The starting design is a nanobody directed at a helix-turn-helix transcriptional regulator from Bacteroidota. How it sits on this target is uncertain, because it has no reliable predicted pose. All structures and outcomes here are computed, not measured, and real binding may differ.

Target: MPVMLSAVVEAKKEELGVTQKGLASILGIGAPKLSQILNGKRDPDVGFLKSLHQKLGIDGNFILEKV

Starting nanobody: QVQLQESGGGLVQAGGSLRLSCAASGGISNVFSMAWFRQAPGKAREFAAGINLDTGRTDYEDSVKGRFTISRDNAKNTMYLQMNSLKPEDTAVYYCAAFSIRYTPGGTPIGIKDYWGKGTQVTVSS

This is the structural model for those sequences.
């Protein structure tokens, strides 16, 4: 599951032509927080998951699988 | 359609300061984030500074933190980048960017729509 989230993030970075830090700023979260979540060192919170749904179009079932 | 116009670029000696402006017009009501990106020759466009328009949260690339300040004047729909203690490594084309949520006709969010200015050149001489 962390691999799938990383793939979505990488695809969006390529689409927008931005670094991961740039995408974190666009999403309204700290770059360290995004990195820790993608590495599995930090669990996604509700705010992060809401941002993914609204801004990246990630399905609610995918979000539920991550908790 | 969001339209973005940068200004304030130029040539400056190392240690100097510049203030970039980005005037936004058009369908800006759905914009949730704005940022400054920069691109040096032969390099990918990189994030420099960003601001979340709902919360006011600001973020900076480590190499500019403490030297650059992003701000916004809501009444003028203008974003600024105050650049102090400039270094030759800051030489780049600086782009203003704005981001809005893309929706289906049914109102489902499906991603981000990005808008970019044409860029303004900043050149820092040693």
């Amino acid at each position: 599951m962390p691999v799938m989230l990383s793939a979505v993030v990488e695809a969006k970075k390529e689409e927008l032509g931005v670094t991961q830090k740039g995408l974190a700023s666009i999403l309204g979260i700290g770059a360290p927080k995004l990195s820790q979540i993608l590495n599995g060192k930090r669990d996604p919170d509700v705010g992060f998951l809401k941002s993914l749904h609204q801004k990246l179009g990630i399905d609610g079932n995918f979000i539920l699988e991550k908790v | 359609q969001v339209q973005l116009q940068e200004s304030g670029g130029g040539l400056v000696q190392a240690g100097g300061s510049l203030r970039l402006s980005c005037a936004a017009s058009g369908g800006i009501s759905n914009v949730f984030s704005m940022a400054w990106f920069r691109q040096a020759p032969g390099k990918a466009r990189e994030f420099a500074a960003g601001i979340n328009l709902d919360t006011g949260r600001t973020d900076y690339e480590d190499s500019v933190k403490g030297r650059f300040t992003i701000s916004r004047d809501n009444a003028k729909n203008t974003m600024y980048l105050q650049m102090n203690s400039l270094k030759p490594e800051d030489t780049a084309v600086y782009y203003c960017a704005a981001f809005s949520i893309r929706y289906t006709p049914g109102g489902t969010p499906i991603g981000i729509k990005d808008y970019w200015g044409k860029g303004t050149q900043v050149t820092v001489s040693s």

Residues are numbered sequentially along each chain, not by an antibody scheme. Every round edits the parent, meaning the best nanobody so far.

Round 1 changes Phe32 to Tyr in CDR1 and Pro109 to Leu in CDR3, and computed binding goes down. The edits add a hydroxyl and release a backbone constraint, but neither design has a dependable pose, so contacts cannot explain the decline.

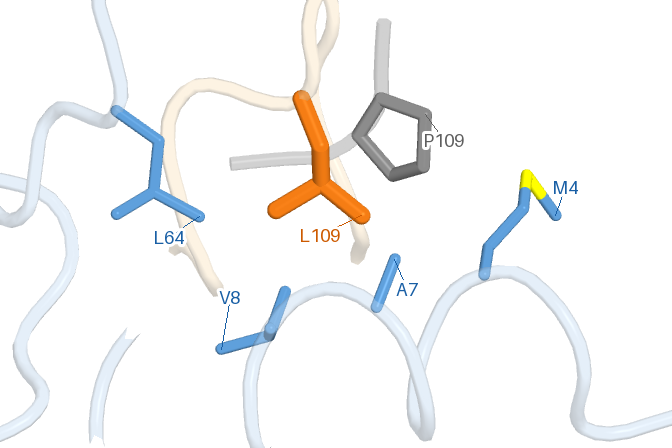
Pro109 to Leu near target Met4, Ala7, Val8 and Leu64, with the old binder laid onto the new pose (old side chain gray, new orange, target residues blue). These views use one predicted model apiece and draw its polar contacts as dashes; a bond that most other predictions lack is treated as absent in the text.

In round 2, Arg57 to Ile in CDR2 and Gly111 to Lys in CDR3 underperform in silico. A positive charge moves from one loop to another, and the placement stays unresolved.

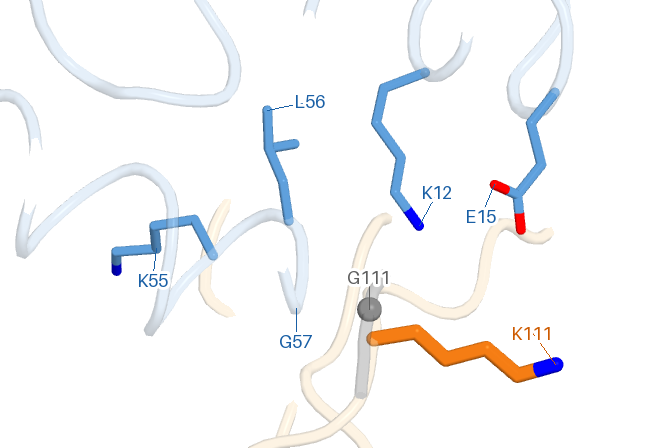
Gly111 to Lys, with target Lys12, Glu15, Lys55, Leu56 and Gly57.

Round 3 combines Ser33 to Gly in CDR1, Arg57 to Thr, and Ile101 to Val in CDR3, which is predicted to destabilize the complex. All three shorten a side chain, again without yielding a pose to interpret.

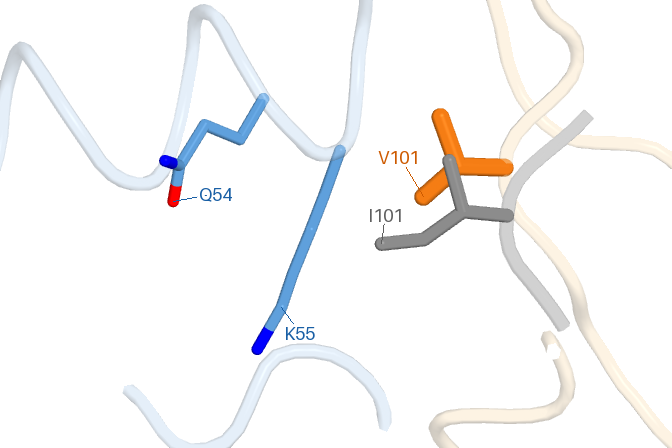
Ile101 to Val, with target Gln54 and Lys55.

Round 4 makes Thr58 to Ile in CDR2, with Ile101 to Thr and Ile110 to Thr in CDR3. Computed binding goes up, and a pose emerges. Thr101 grazes target Gln54 and Lys55, Thr110 brushes target Leu56 and Gly57, and Ile58 has no consistent contact. Small polar side chains may suit this helix end better than isoleucine, though no edit is isolated. All three carry forward.

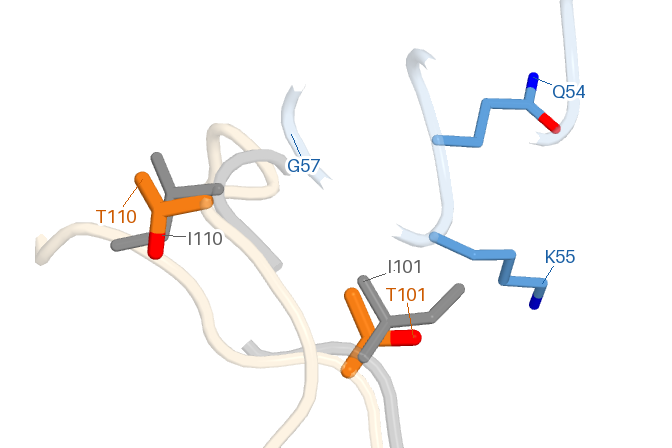
Ile101 to Thr and Ile110 to Thr, with target Gln54, Lys55 and Gly57.

With Gly50 to Glu in CDR2 and Pro109 to Ile, round 5 underperforms badly in silico. In the parent, Gly50 just reaches target Ser25 and Pro109 rests on target Gln54; the variant has no reliable pose. Glutamate may not fit the glycine's space, or CDR3 may miss proline's rigidity.

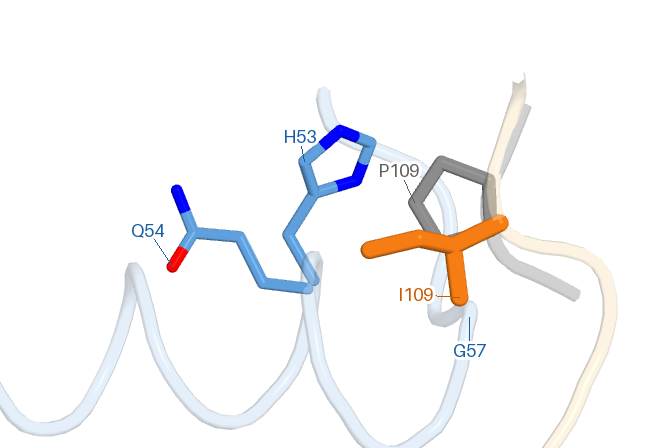
Pro109 to Ile near target His53, Gln54 and Gly57, with the variant laid onto the earlier design's pose.

Round 6 tries Asp54 to Phe in CDR2 and Thr110 to Asp, and computed binding falls sharply. The pose becomes uncertain. Binder Asp54 forms a salt bridge with target Lys55 that phenylalanine cannot make, while the new aspartate puts a charge where threonine lightly meets target Leu56 and Gly57.

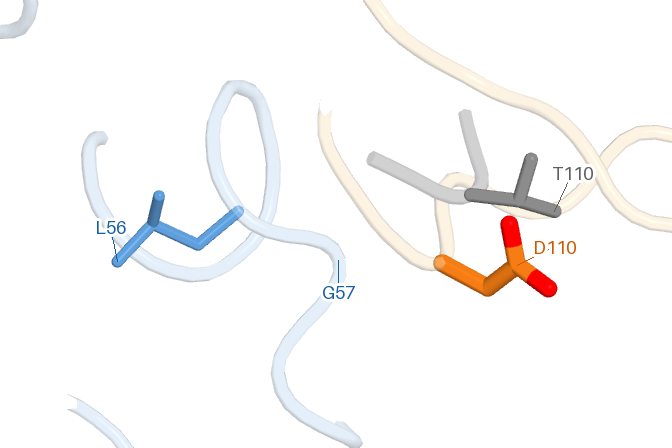
Thr110 to Asp, with target Leu56 and Gly57.

Ser33 to Leu and Thr110 to Val, in round 7, are predicted to destabilize the complex strongly, and no clear pose survives. The parent's Ser33 lies against target Ile26. Leucine seems a natural partner for isoleucine, but there may be no room for it. Valine, meanwhile, keeps threonine's shape without its hydroxyl.

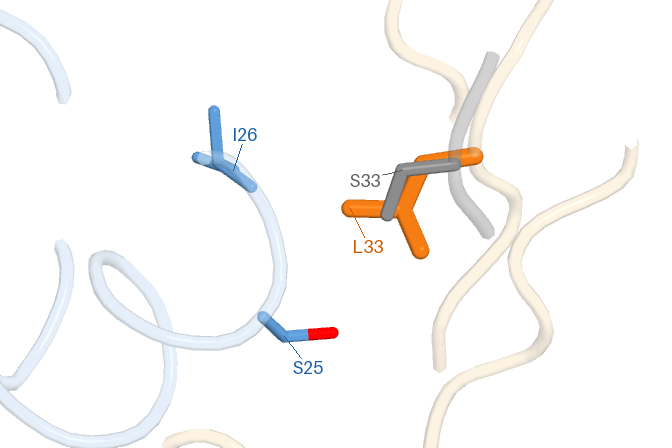
Ser33 to Leu, with target Ser25 and Ile26.

Round 8 edits CDR3 with Pro109 to Asn and Asp114 to Gly, and computed binding rises sharply. Asn109 hydrogen bonds to the backbone of target Gln54, where proline only packed. Gly114 scarcely reaches target Leu16, so a charge pressed against that hydrophobic residue is gone, a plausible benefit.

Elsewhere, framework Phe37 now contacts target Gly22, and framework Glu61 packs and forms a salt bridge with target Lys21. Binder Arg57 loses its hydrogen bond to the backbone of target Ile29, and binder Asp59 leaves target Ser25. Both edits enter the parent.

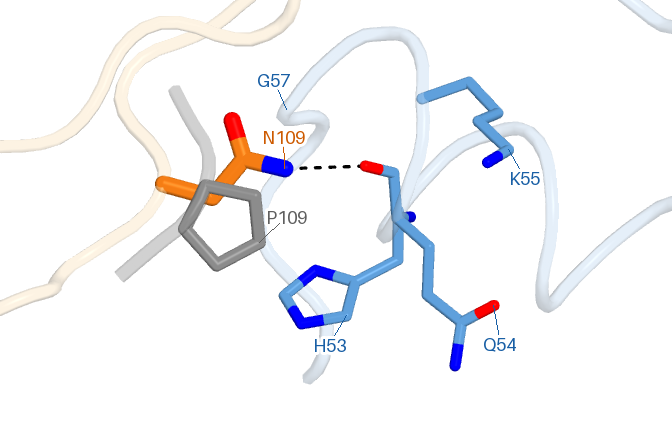
Pro109 to Asn, with target His53, Gln54, Lys55 and Gly57.

Round 9 pairs Gly56 to Ser in CDR2 with Asn109 to Pro, and underperforms in silico. Proline trades the hydrogen bond to target Gln54 for packing, while binder position 56 has no steady contact either way. In CDR3, Ile112 gains target Lys55 but Phe99 loses target Leu16. Either edit could be responsible.

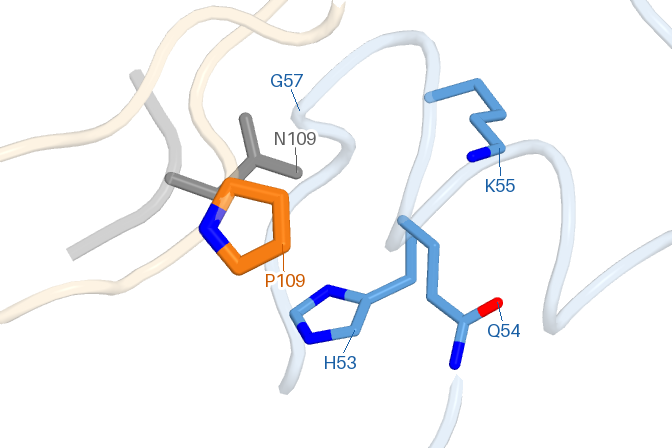
Asn109 to Pro, with target His53, Gln54, Lys55 and Gly57.

In round 10, Thr101 to Trp and Asn109 to Ser send computed binding far down. Serine keeps the hydrogen bond to target Gln54, and tryptophan extends threonine's packing from target Lys55 to Gln54 as well. Binder Asn52 gains a hydrogen bond to the backbone of target Ser25, and binder Ile112 gains packing and a backbone hydrogen bond with target Lys55.

However, binder Ser33, Phe99 and Ile112 lose their packing on target Ile26, Leu16 and Leu56, respectively. The bulky ring may lever the nanobody off this hydrophobic patch.

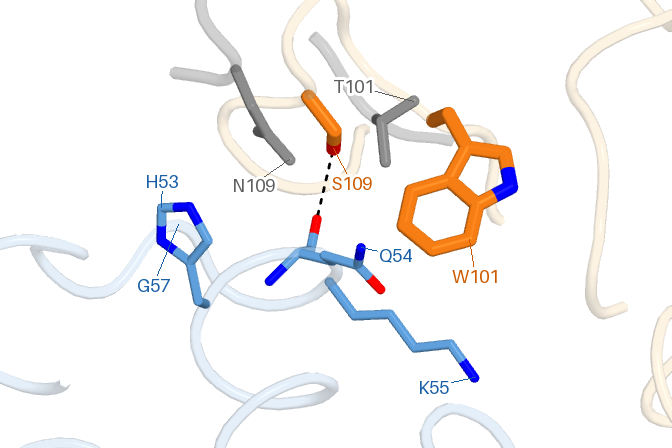
Asn109 to Ser and Thr101 to Trp, with target His53, Gln54, Lys55 and Gly57.

Round 11 makes Ser33 to Leu and Gly111 to Pro, with a large predicted destabilization and no dependable pose. Leucine may crowd target Ile26, which serine contacts. Gly111 skims target Lys55, Leu56 and Gly57, and proline would restrict the loop's shape there.

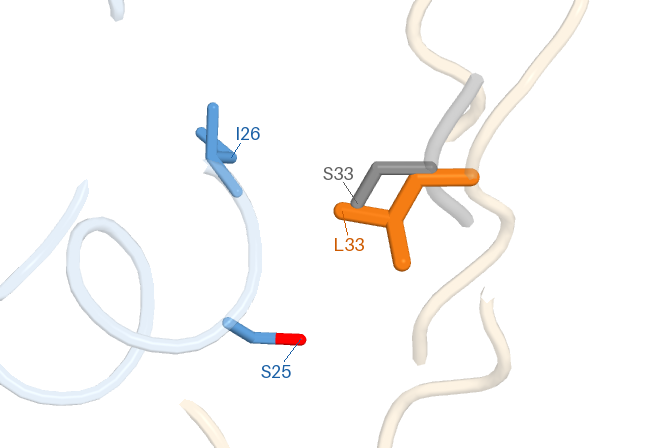
Ser33 to Leu, with target Ser25 and Ile26.

Round 12 brings Arg102 to Ile in CDR3 together with Asn109 to Pro, and strongly outperforms the parent in silico. Proline gives up asparagine's hydrogen bond but packs on target His53 and Gln54, while binder Thr101 gains hydrogen bonds to the backbone of target Gln54 and Lys55.

Binder position 102 makes no lasting contact before or after, so any effect is probably indirect, through loop shape or charge. The same proline edit accompanied a decline in round 9, suggesting that its partner edit matters. Both edits are kept.

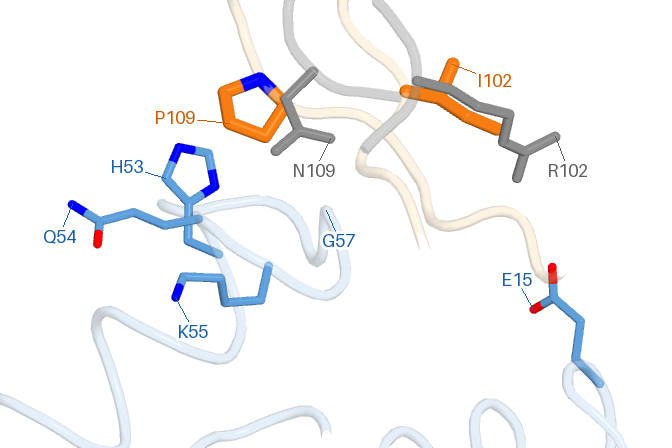
Asn109 to Pro and Arg102 to Ile, with target Glu15, His53, Gln54, Lys55 and Gly57.

For round 13, Phe99 to Tyr and Thr110 to Leu lower computed binding greatly. Phenylalanine packs against target Leu16, Val18 and Ile26; tyrosine loses Leu16, perhaps because its hydroxyl suits this greasy surface poorly. Leu110, like threonine, only grazes target Gly57. Binder Ile112 gains packing and a backbone hydrogen bond with target Lys55, but the framework slips: Phe37 and Glu61 lose packing on target Gly22 and Lys21, and Arg45 loses its hydrogen bond to the backbone of target Gly17.

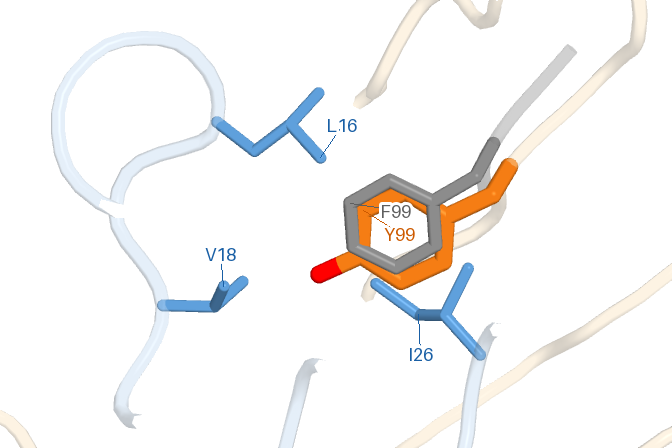
Phe99 to Tyr, with target Leu16, Val18 and Ile26.

Round 14, Arg57 to His and Gly114 to Ile, is predicted to destabilize the complex severely, leaving the pose unresolved. The long arginine lies along target Gly28 and Ile29, which histidine may not reach. Isoleucine adds bulk where glycine just clears target Leu16.

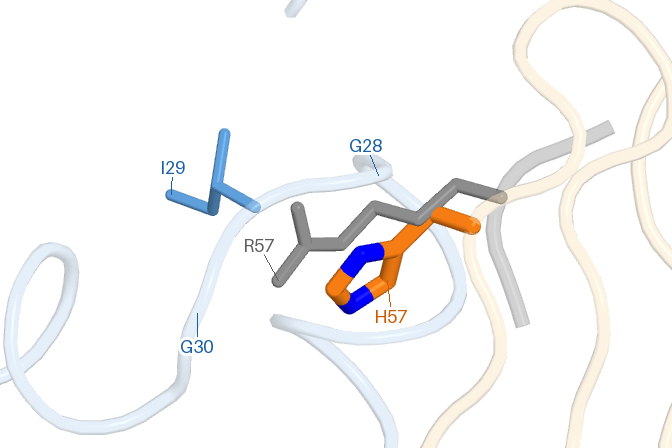
Arg57 to His, with target Gly28, Ile29 and Gly30.

Round 15 combines Ser33 to Asp, Asn52 to Glu in CDR2, and Thr101 to Ile. Computed binding drops steeply, and the pose is lost. The parent's Asn52 hydrogen bonds to the backbone of target Ile26 and packs on target Gly28. The edits plausibly bury acids beside Ile26, and they remove the hydroxyl with which Thr101 can bond to target Gln54 and Lys55.

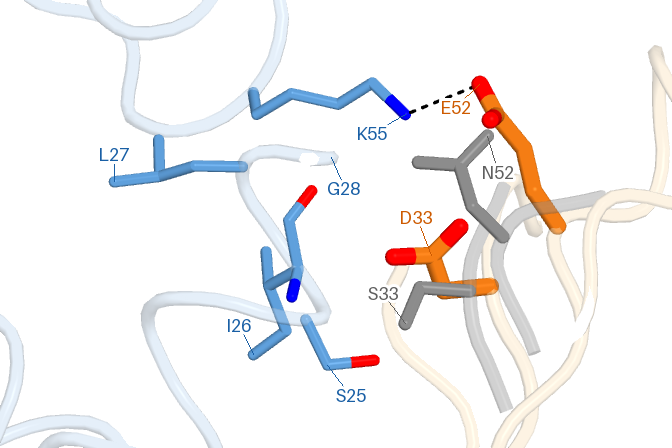
Asn52 to Glu and Ser33 to Asp, with target Ser25, Ile26, Leu27, Gly28 and Lys55.

In round 16, Thr55 to Val in CDR2, Gly56 to Ser and Phe99 to Tyr fall far short of the parent in silico. Val55 newly touches target Gly28, Ser56 stays out of steady contact, and Tyr99 again loses target Leu16. Binder Asn52, Gly111 and Ile112 gain hydrogen bonds to the backbone of target Ser25, Gln54 and Lys55, respectively. Yet Thr101 loses its hydrogen bonds and Pro109 leaves target His53. New bonds need not compensate for displaced ones.

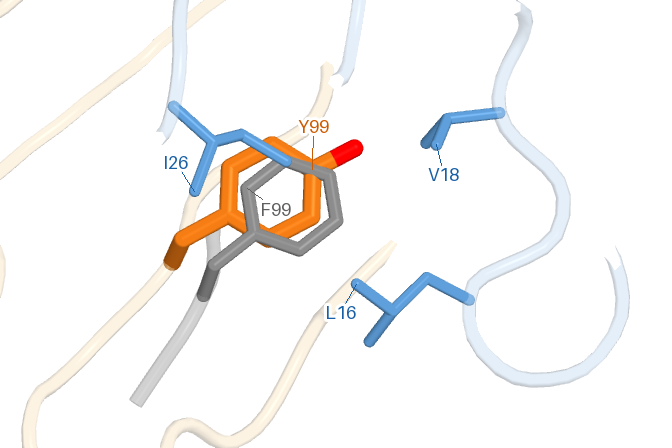
Phe99 to Tyr, with target Leu16, Val18 and Ile26.

Round 17 changes Ser33 to Asn and Asn52 to Tyr; computed binding goes down steeply, and the placement becomes unreliable. Both original residues meet target Ile26 and both replacements are larger, suggesting crowding, along with loss of the asparagine's hydrogen bond.

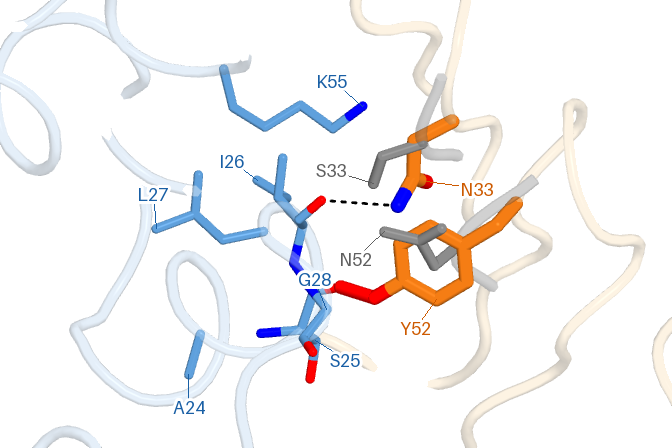
Asn52 to Tyr and Ser33 to Asn, with target Ser25, Ile26, Leu27, Gly28 and Lys55.

Round 18 makes Ser33 to Asp, Asp54 to Glu and Gly111 to Arg, and underperforms heavily in silico, with no clear pose. Aspartate again puts charge beside target Ile26, and glutamate lengthens the salt-bridge partner of target Lys55. Arginine may be crowded or repelled where glycine skims target Lys12, Lys55, Leu56 and Gly57.

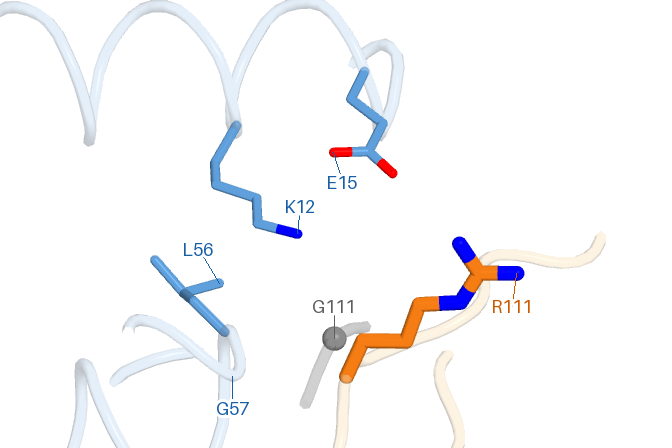
Gly111 to Arg, with target Lys12, Glu15, Leu56 and Gly57.

The best design is the one from round 12, which far outperforms the start in silico and has a confidently predicted interface. It carries Thr58 to Ile, Ile101 to Thr, Arg102 to Ile, Ile110 to Thr and Asp114 to Gly, with Pro109 restored.

Final nanobody: QVQLQESGGGLVQAGGSLRLSCAASGGISNVFSMAWFRQAPGKAREFAAGINLDTGRIDYEDSVKGRFTISRDNAKNTMYLQMNSLKPEDTAVYYCAAFSTIYTPGGTPTGIKGYWGKGTQVTVSS

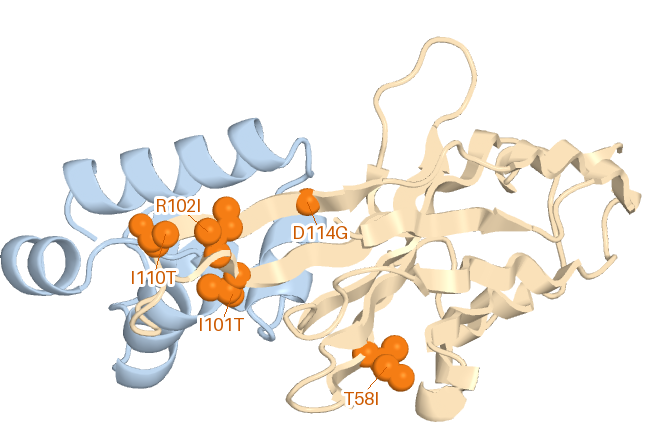
The whole final complex, with the target pale blue, the binder pale orange and side chains that differ from the start as orange spheres.

For this target, the predictions favor hydrophobic cover over its Leu16, Val18, Ile26 and Leu56, supplied by binder Phe99 and Ile112 with help from Phe32, Phe37 and Trp116. Framework Phe47 lies over target Lys21, Gly22 and Ser25, binder Arg57 along target Gly28 and Ile29, and binder Pro109 against target His53 and Gln54.

Around that core, they favor hydrogen bonds to the target's backbone: binder Asn52 to Ile26, Thr101 to Gln54 and Lys55, and Arg45 to Gly17. Binder Asp54 and Glu61 supply acids for target Lys55 and Lys21.

Because edits always came in groups, the cautions are inferences. The predictions favor keeping serine at binder position 33, threonine at 110 and glycine at 50, 111 and 114. They disfavor bulk at 52 and 101, a hydroxyl on the ring at 99, and new polar contacts gained at the expense of hydrophobic packing.